Designing a minibinder for a Veillonellaceae peroxiredoxin

How can a small helical protein grip a surface where charged side chains, polar loops and exposed hydrophobic groups lie close together? That is the problem posed by this site on a thioredoxin-dependent peroxiredoxin from Veillonellaceae. All structures and outcomes here are computed predictions, untested by experiment.

Target sequence: MAELKVGDKAPDFSIVNDANEIVSLKELTGQKVILYFYPKDNTPGCSVEAQQFNEAYEMLKKAGYIVLGVSRDTVKRHVNFKAKYDLQFNLLADTEEVLCHAYGVMKEKKLYGKVSSGIERSTFVIDEAGVLTHVYRGVKAKEHVGQLLKDLGL

Starting binder, 93 residues: GPEEEEAEREELEDMFDEGFNKLFDQMANLEEHFERNGASEEKERRFKALAQRFFASKDIVYRLLARGEFATARRKYNYYYSETAREIARLQQ

Here is the predicted structure of the unmutated complex.
Amino acid sequence: MAELKVGDKAPDFSIVNDANEIVSLKELTGQKVILYFYPKDNTPGCSVEAQQFNEAYEMLKKAGYIVLGVSRDTVKRHVNFKAKYDLQFNLLADTEEVLCHAYGVMKEKKLYGKVSSGIERSTFVIDEAGVLTHVYRGVKAKEHVGQLLKDLGL
Amino acid sequence: GPEEEEAEREELEDMFDEGFNKLFDQMANLEEHFERNGASEEKERRFKALAQRFFASKDIVYRLLARGEFATARRKYNYYYSETAREIARLQQ
């Protein structure tokens, strides 16, 4: 399947957030969405990225964006992560990797036939009509949010 | 208490996951390098032994974590991480 690019319709999803509420892209029509994928709750890089999105959250919200963070962590782990850093945006629990595969963010490495797979840190900006306007793959945690804000004119 | 124990288990699990994944990635990159550019018979033997020890070490650390032996798990993790990282650096030279 071809890799997602700017101008494509963002793959739909329906997945539980940290409050056990279903979040679907279809129901967010009319809303600009920043959908970012990160490897795992509570790791240093993921915590830095989440805190940077959190620091920018009111600015992003004023500009018409919501932020959704996605990892393979459970709802319970997301609740703990959100409470630890007082995150103001939703975290989506993609424990079955459905969203990860739909957005093509899973990366594999092999070592003597053993396979390790994980989420490649990525961000997708989705406009009010559900169309991708920005695609970032393989970003560095410390630098990404600052660059994203510049690209969005914020 | 049980709440504090679960929090410590989660914190250690996150630390171990991050560290072992970093080492795994470095070793996978080194294996690809050796496959493309060749390596001495000695380097290949040392790398294979290192990979075998790495997987065994991971298993030991996660079993200790599962049993609630947190201090021992952390101590062994620190040792295995340092040993593996040091040998990776030697093999890169």

Each candidate is made from the incumbent, the best design so far, and compared with it. Changes are always in the binder.

Q: In helix 1, binder E10 only grazes target R77 and N80. Is E10Y predicted to help, hurt or be neutral?

A: It hurts, and the incumbent stays. The candidate has no reliable pose, so contacts cannot explain the result, though losing an acid near R77 may matter.

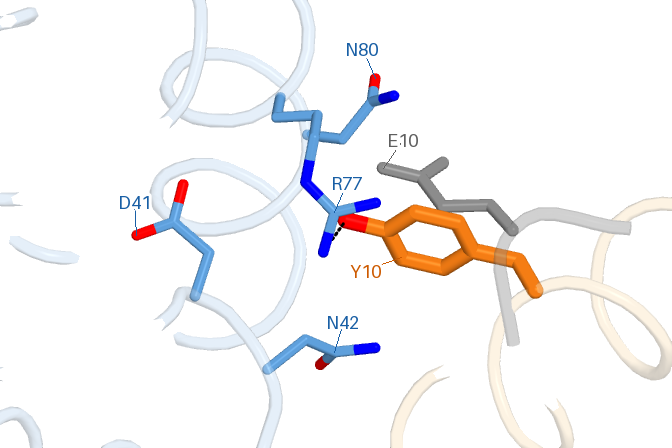
E10Y is shown with the old side chain gray, the new one orange, and target D41, N42, R77 and N80 blue. Here and below, any dashes link polar atoms that lie close in one sampled model; some don't hold up in repeat predictions, and the text doesn't count them.

Q: In helix 1, binder E11 has no lasting contact and E13 brushes target R77. Does E11D+E13R improve predicted binding?

A: Yes, greatly, and this becomes the incumbent. D11 hydrogen-bonds to target N42 and forms a salt bridge with K84, while R13 finds no steady partner. Binder D14 gains a hydrogen bond to target N42 and packing against N42 and T43, although binder D17 stops packing against target K40. The shorter acid may seat the helix better against this loop, but neither change is tested alone.

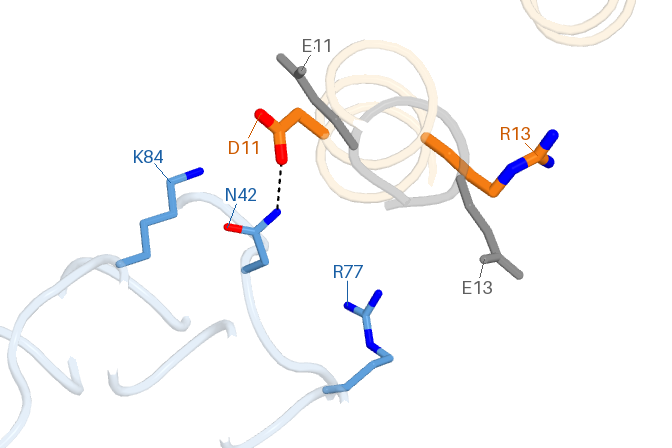
E11D+E13R is shown with target N42, R77 and K84.

Q: Binder F24 in helix 1 nestles among target K109, K110, L111, K114, V115 and S116, and binder K48 in helix 2 lies against target Y112. With F24I+K48Q, would modelled binding get stronger?

A: No, it would weaken sharply, and no dependable pose emerges. Isoleucine probably cannot cover the strands as the ring does, though K48Q may share the blame.

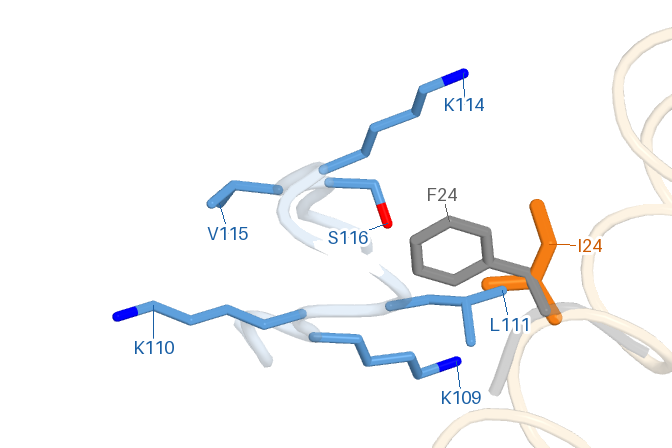
F24I is shown with target K109, K110, L111, K114, V115 and S116.

Q: Binder E10 now forms a salt bridge with target R77. Binder E18, also in helix 1, rests against target T43 and P44 and hydrogen-bonds to T43 and the G45 backbone. Is the prediction for E10D+E18I better, worse or a tie?

A: Far worse. D10 keeps the salt bridge, but I18 retains only packing against T43. Binder D11 loses its bonds to target N42 and K84, and binder D14 its hydrogen bond to N42. Binder D17 regains packing with target K40, while binder R13 nears the like charge of target R77. The lost E18 hydrogen bonds are a likely cause, though not an isolated one.

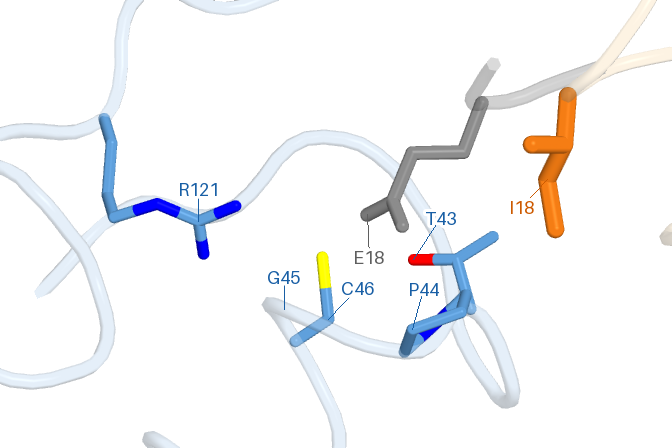
E18I is shown with target T43, P44, G45, C46 and R121.

Q: Binder E18 still holds target T43, P44 and G45. Does E18Y retain less predicted affinity than the incumbent?

A: Yes, much less. Y18 lies against T43 and P44 but makes neither hydrogen bond. Binder D11 loses its bridge to target K84, and binder D14 its packing on the loop. Packing apparently cannot replace a carboxylate that accepts this loop's hydrogen bonds.

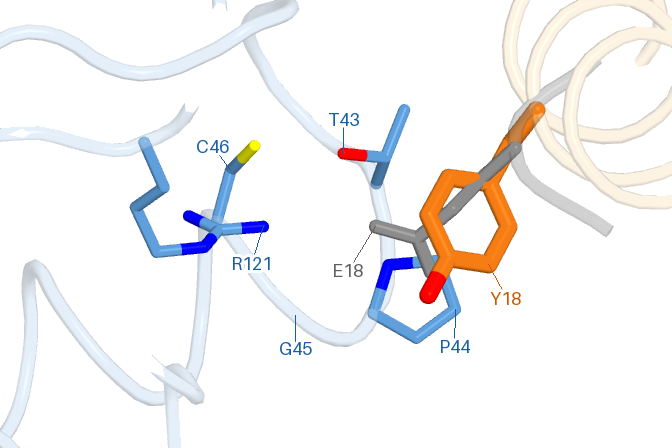
E18Y is shown with target T43, P44, G45, C46 and R121.

Q: Binder F47 in helix 2 touches target L111 and Y112. Is F47L expected to help, hurt or be neutral?

A: It helps, giving a new incumbent. L47 touches only Y112, but binder E31 gains packing against target Y112, and binder A51 against target L111. The smaller side chain may let its neighbours settle closer.

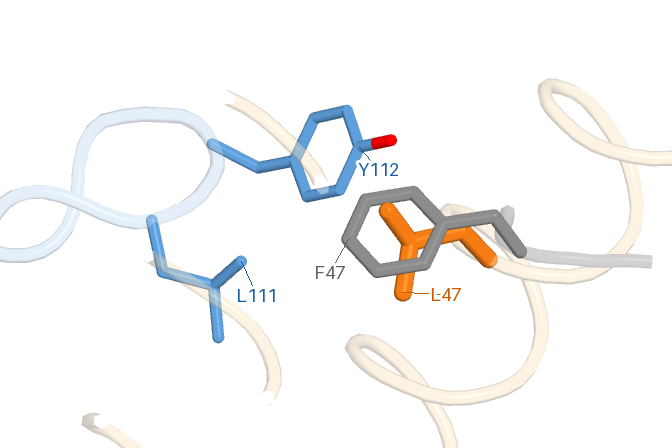
F47L is shown with target L111 and Y112.

Q: Binder D25 in helix 1 makes glancing contact with target K109. Does D25S improve computed binding?

A: No, it is roughly neutral, and the incumbent stays. Serine skims K109 just as lightly, suggesting that this position contributes little here.

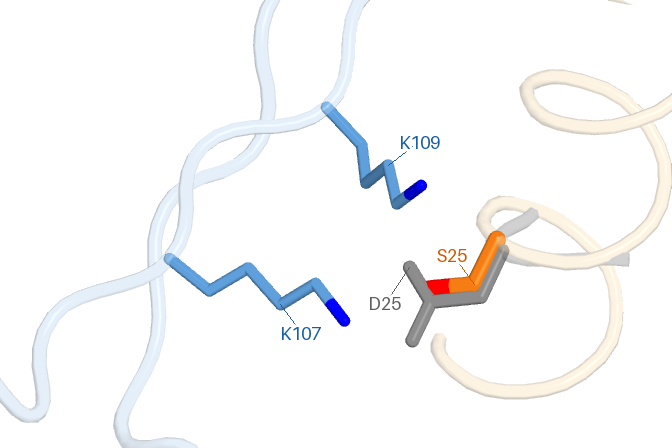
D25S is shown with target K107 and K109.

Q: Binder E31 in helix 1 leans on target Y112 and hydrogen-bonds to its backbone. If the binder carried E31T, would predicted binding get stronger?

A: Yes, and the change is carried forward. T31 keeps the packing without the hydrogen bond, and binder E32 gains a salt bridge to target K109. A compact side chain plus that new charge pair may outweigh the lost bond.

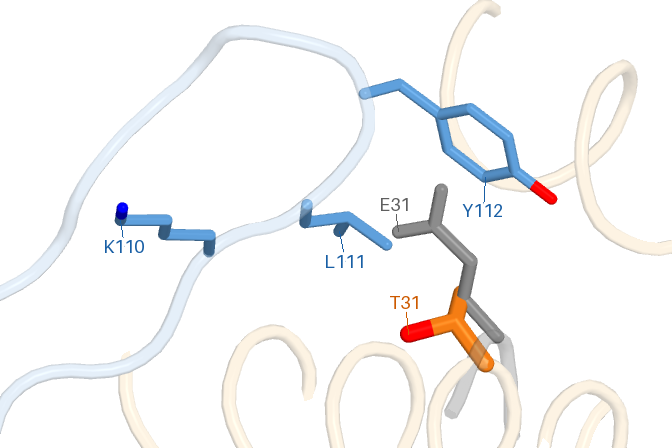
E31T is shown with target K110, L111 and Y112.

Q: In helix 1, binder N29 hydrogen-bonds to target K109, and binder T31 touches target Y112. Is N29D+T31E modelled as better, worse or a tie?

A: A tie, so the incumbent stands. D29 forms a salt bridge with K109 and E31 recovers its backbone hydrogen bond, but binder E32 loses its bridge to K109. Gains and losses plausibly cancel.

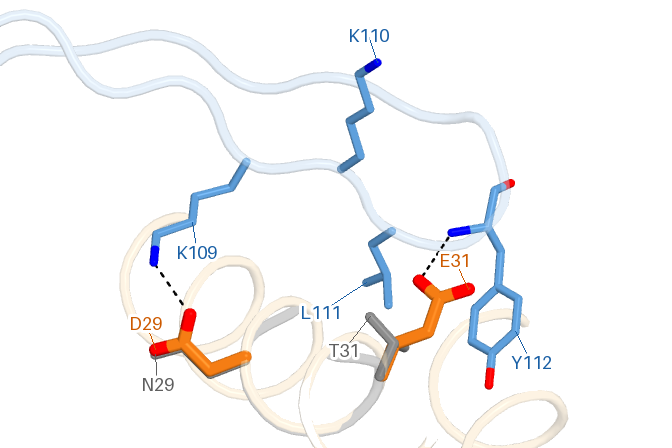
N29D+T31E is shown with target K109, K110, L111 and Y112.

Q: Binder F24 covers the target strands at K109 to L111 and K114 to S116. Does F24D retain less computed affinity than the incumbent?

A: Yes, far less, and the candidate cannot be placed reliably. Despite the nearby lysines, this patch seems to want a broad nonpolar face, which can lie against leucine and the lysines' hydrocarbon stems.

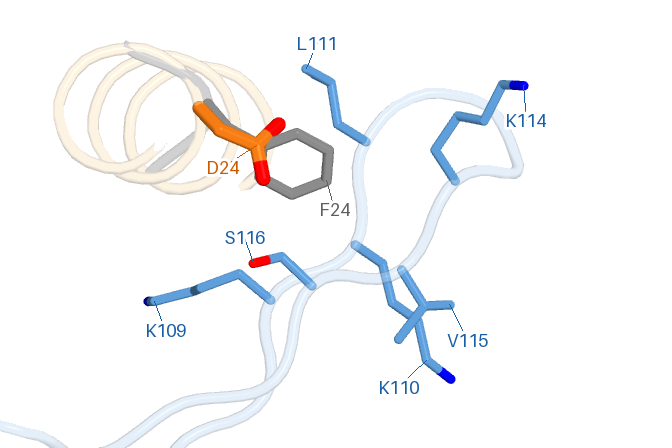
F24D, laid onto the earlier design's pose, is shown with target K109, K110, L111, K114, V115 and S116.

Q: Binder D14 in helix 1 forms salt bridges with target K40 and R77, hydrogen-bonds to N42 and sits against N42 and T43. Binder E41 in helix 2 has no persistent contact. Is D14N+E41P predicted to help, hurt or be neutral?

A: It hurts. N14 keeps only the packing, binder D11 loses its hydrogen bond to target N42, and P41 has no steady partner. Lost charge could explain this, but proline can also disturb a helix.

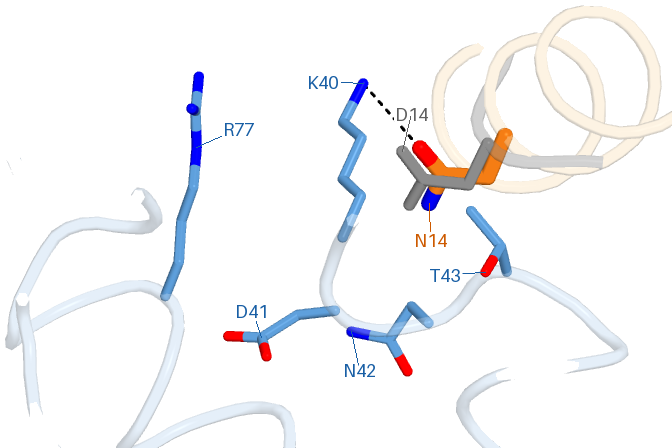
D14N is shown with target K40, D41, N42, T43 and R77.

Q: In helix 1, binder D11 bonds to target N42 and K84, and binder A28 rests against target K109. Does D11F+A28S improve modelled binding?

A: No, it makes it much worse. S28 keeps its packing and adds a hydrogen bond to the target K110 backbone, but F11 has no lasting contact, and binder D14 loses its hold on target N42 and T43. Removing the acid is the likelier culprit, although the changes are not separated.

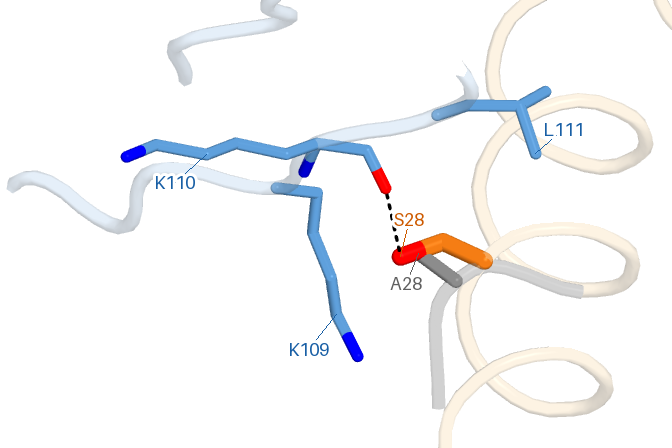
A28S is shown with target K109, K110 and L111.

Q: Binder D14 still links target K40, N42, T43 and R77. With D14N alone, would expected binding get stronger?

A: No, it would weaken instead. The packing survives, but both salt bridges and the hydrogen bond go. Binder D11 also loses its bond to target N42, and binder M15 its contact with target P44. The setback thus needs no proline, and since asparagine is about the size of aspartate, charge is probably what counts.

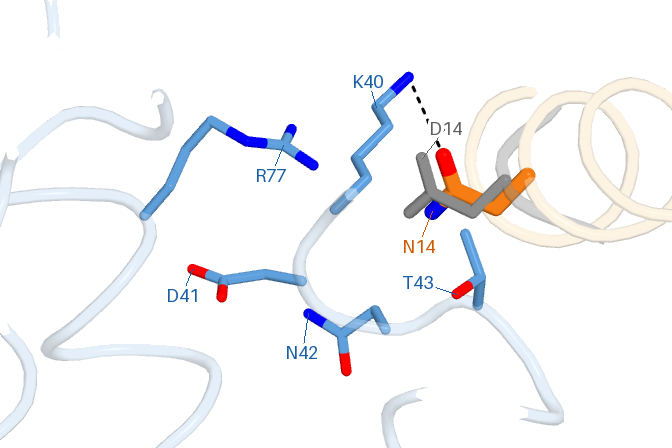
D14N alone is shown with target K40, D41, N42, T43 and R77.

Q: Binder K48 in helix 2 lies against target Y112. Is the prediction for K48L better, worse or a tie?

A: Worse. L48 still touches Y112, while binder M15 parts from target P44. The local contacts do not explain the decline.

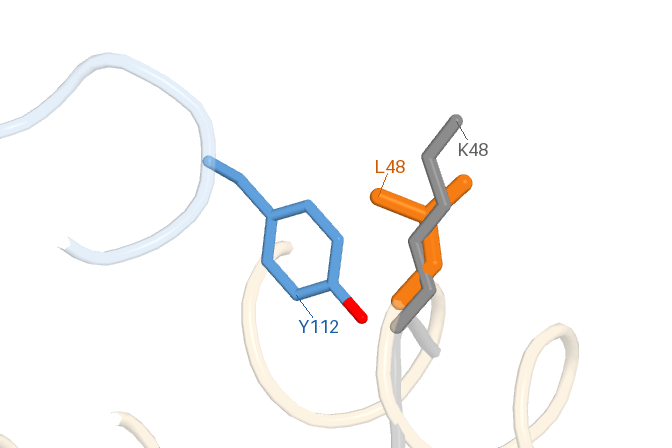
K48L is shown with target Y112.

Q: Binder F55 in helix 2 presses against target L111 and K114. Does F55V retain less predicted affinity than the incumbent?

A: Yes, it retains less. V55 keeps K114 but loses L111, presumably because valine is too short to span both.

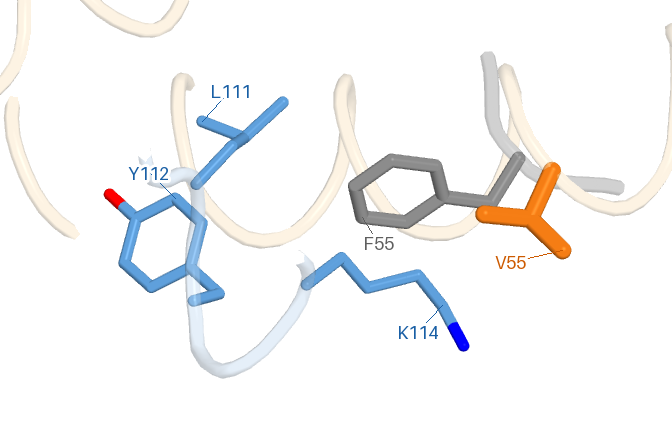
F55V is shown with target L111, Y112 and K114.

Q: In helix 1, binder D11 engages target N42 and K84, and binder M27 touches target L111. Is D11E+M27L expected to help, hurt or be neutral?

A: It hurts badly. L27 still meets L111, but E11 loses N42 and only grazes K84. Binder M15 loses target P44, and binder E18 its hydrogen bond to target T43. The extra methylene may unseat the helix, consistent with the earlier gain from E11D+E13R, though M27L could contribute.

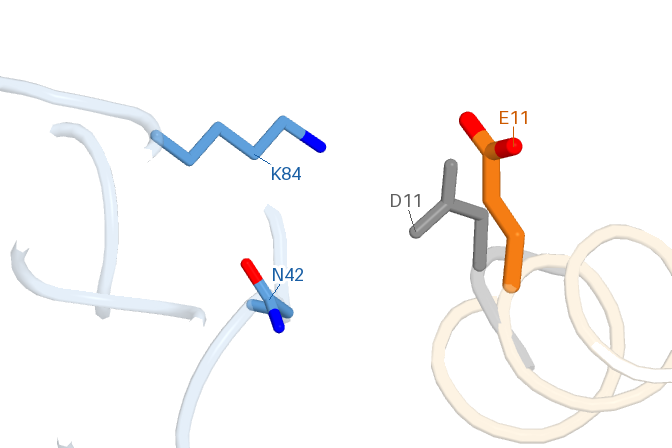
D11E is shown with target N42 and K84.

The best design overall carries E11D+E13R+E31T+F47L. It is predicted to bind far better than the start, with a confidently modelled interface.

Final sequence: GPEEEEAEREDLRDMFDEGFNKLFDQMANLTEHFERNGASEEKERRLKALAQRFFASKDIVYRLLARGEFATARRKYNYYYSETAREIARLQQ

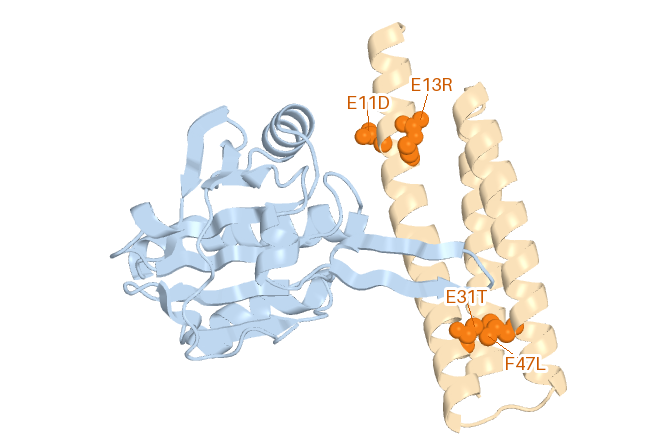
The whole final complex is shown with the target pale blue, the binder pale orange and the side chains that differ from the start as orange spheres.

The predictions favor a binder that meets two patches with different chemistry. On the polar patch, they favor binder acids: E10 for target R77, a short D11 for target N42 and K84, D14 for target K40, N42 and R77, and E18 for target T43 and the G45 backbone. Around target L111 and Y112, they favor aromatic rings at binder positions 24 and 55, the smaller T31 and L47, and packing from M27, K48 and A51. Binder A28, N29 and E32 meet target K109, and binder D25 ends up paired with target K107, although serine is tolerated there earlier. The predictions argue against removing charge from the four acids at the polar patch, shrinking either aromatic ring, replacing K48 with leucine, or putting an acid at position 24 simply because target lysines surround it.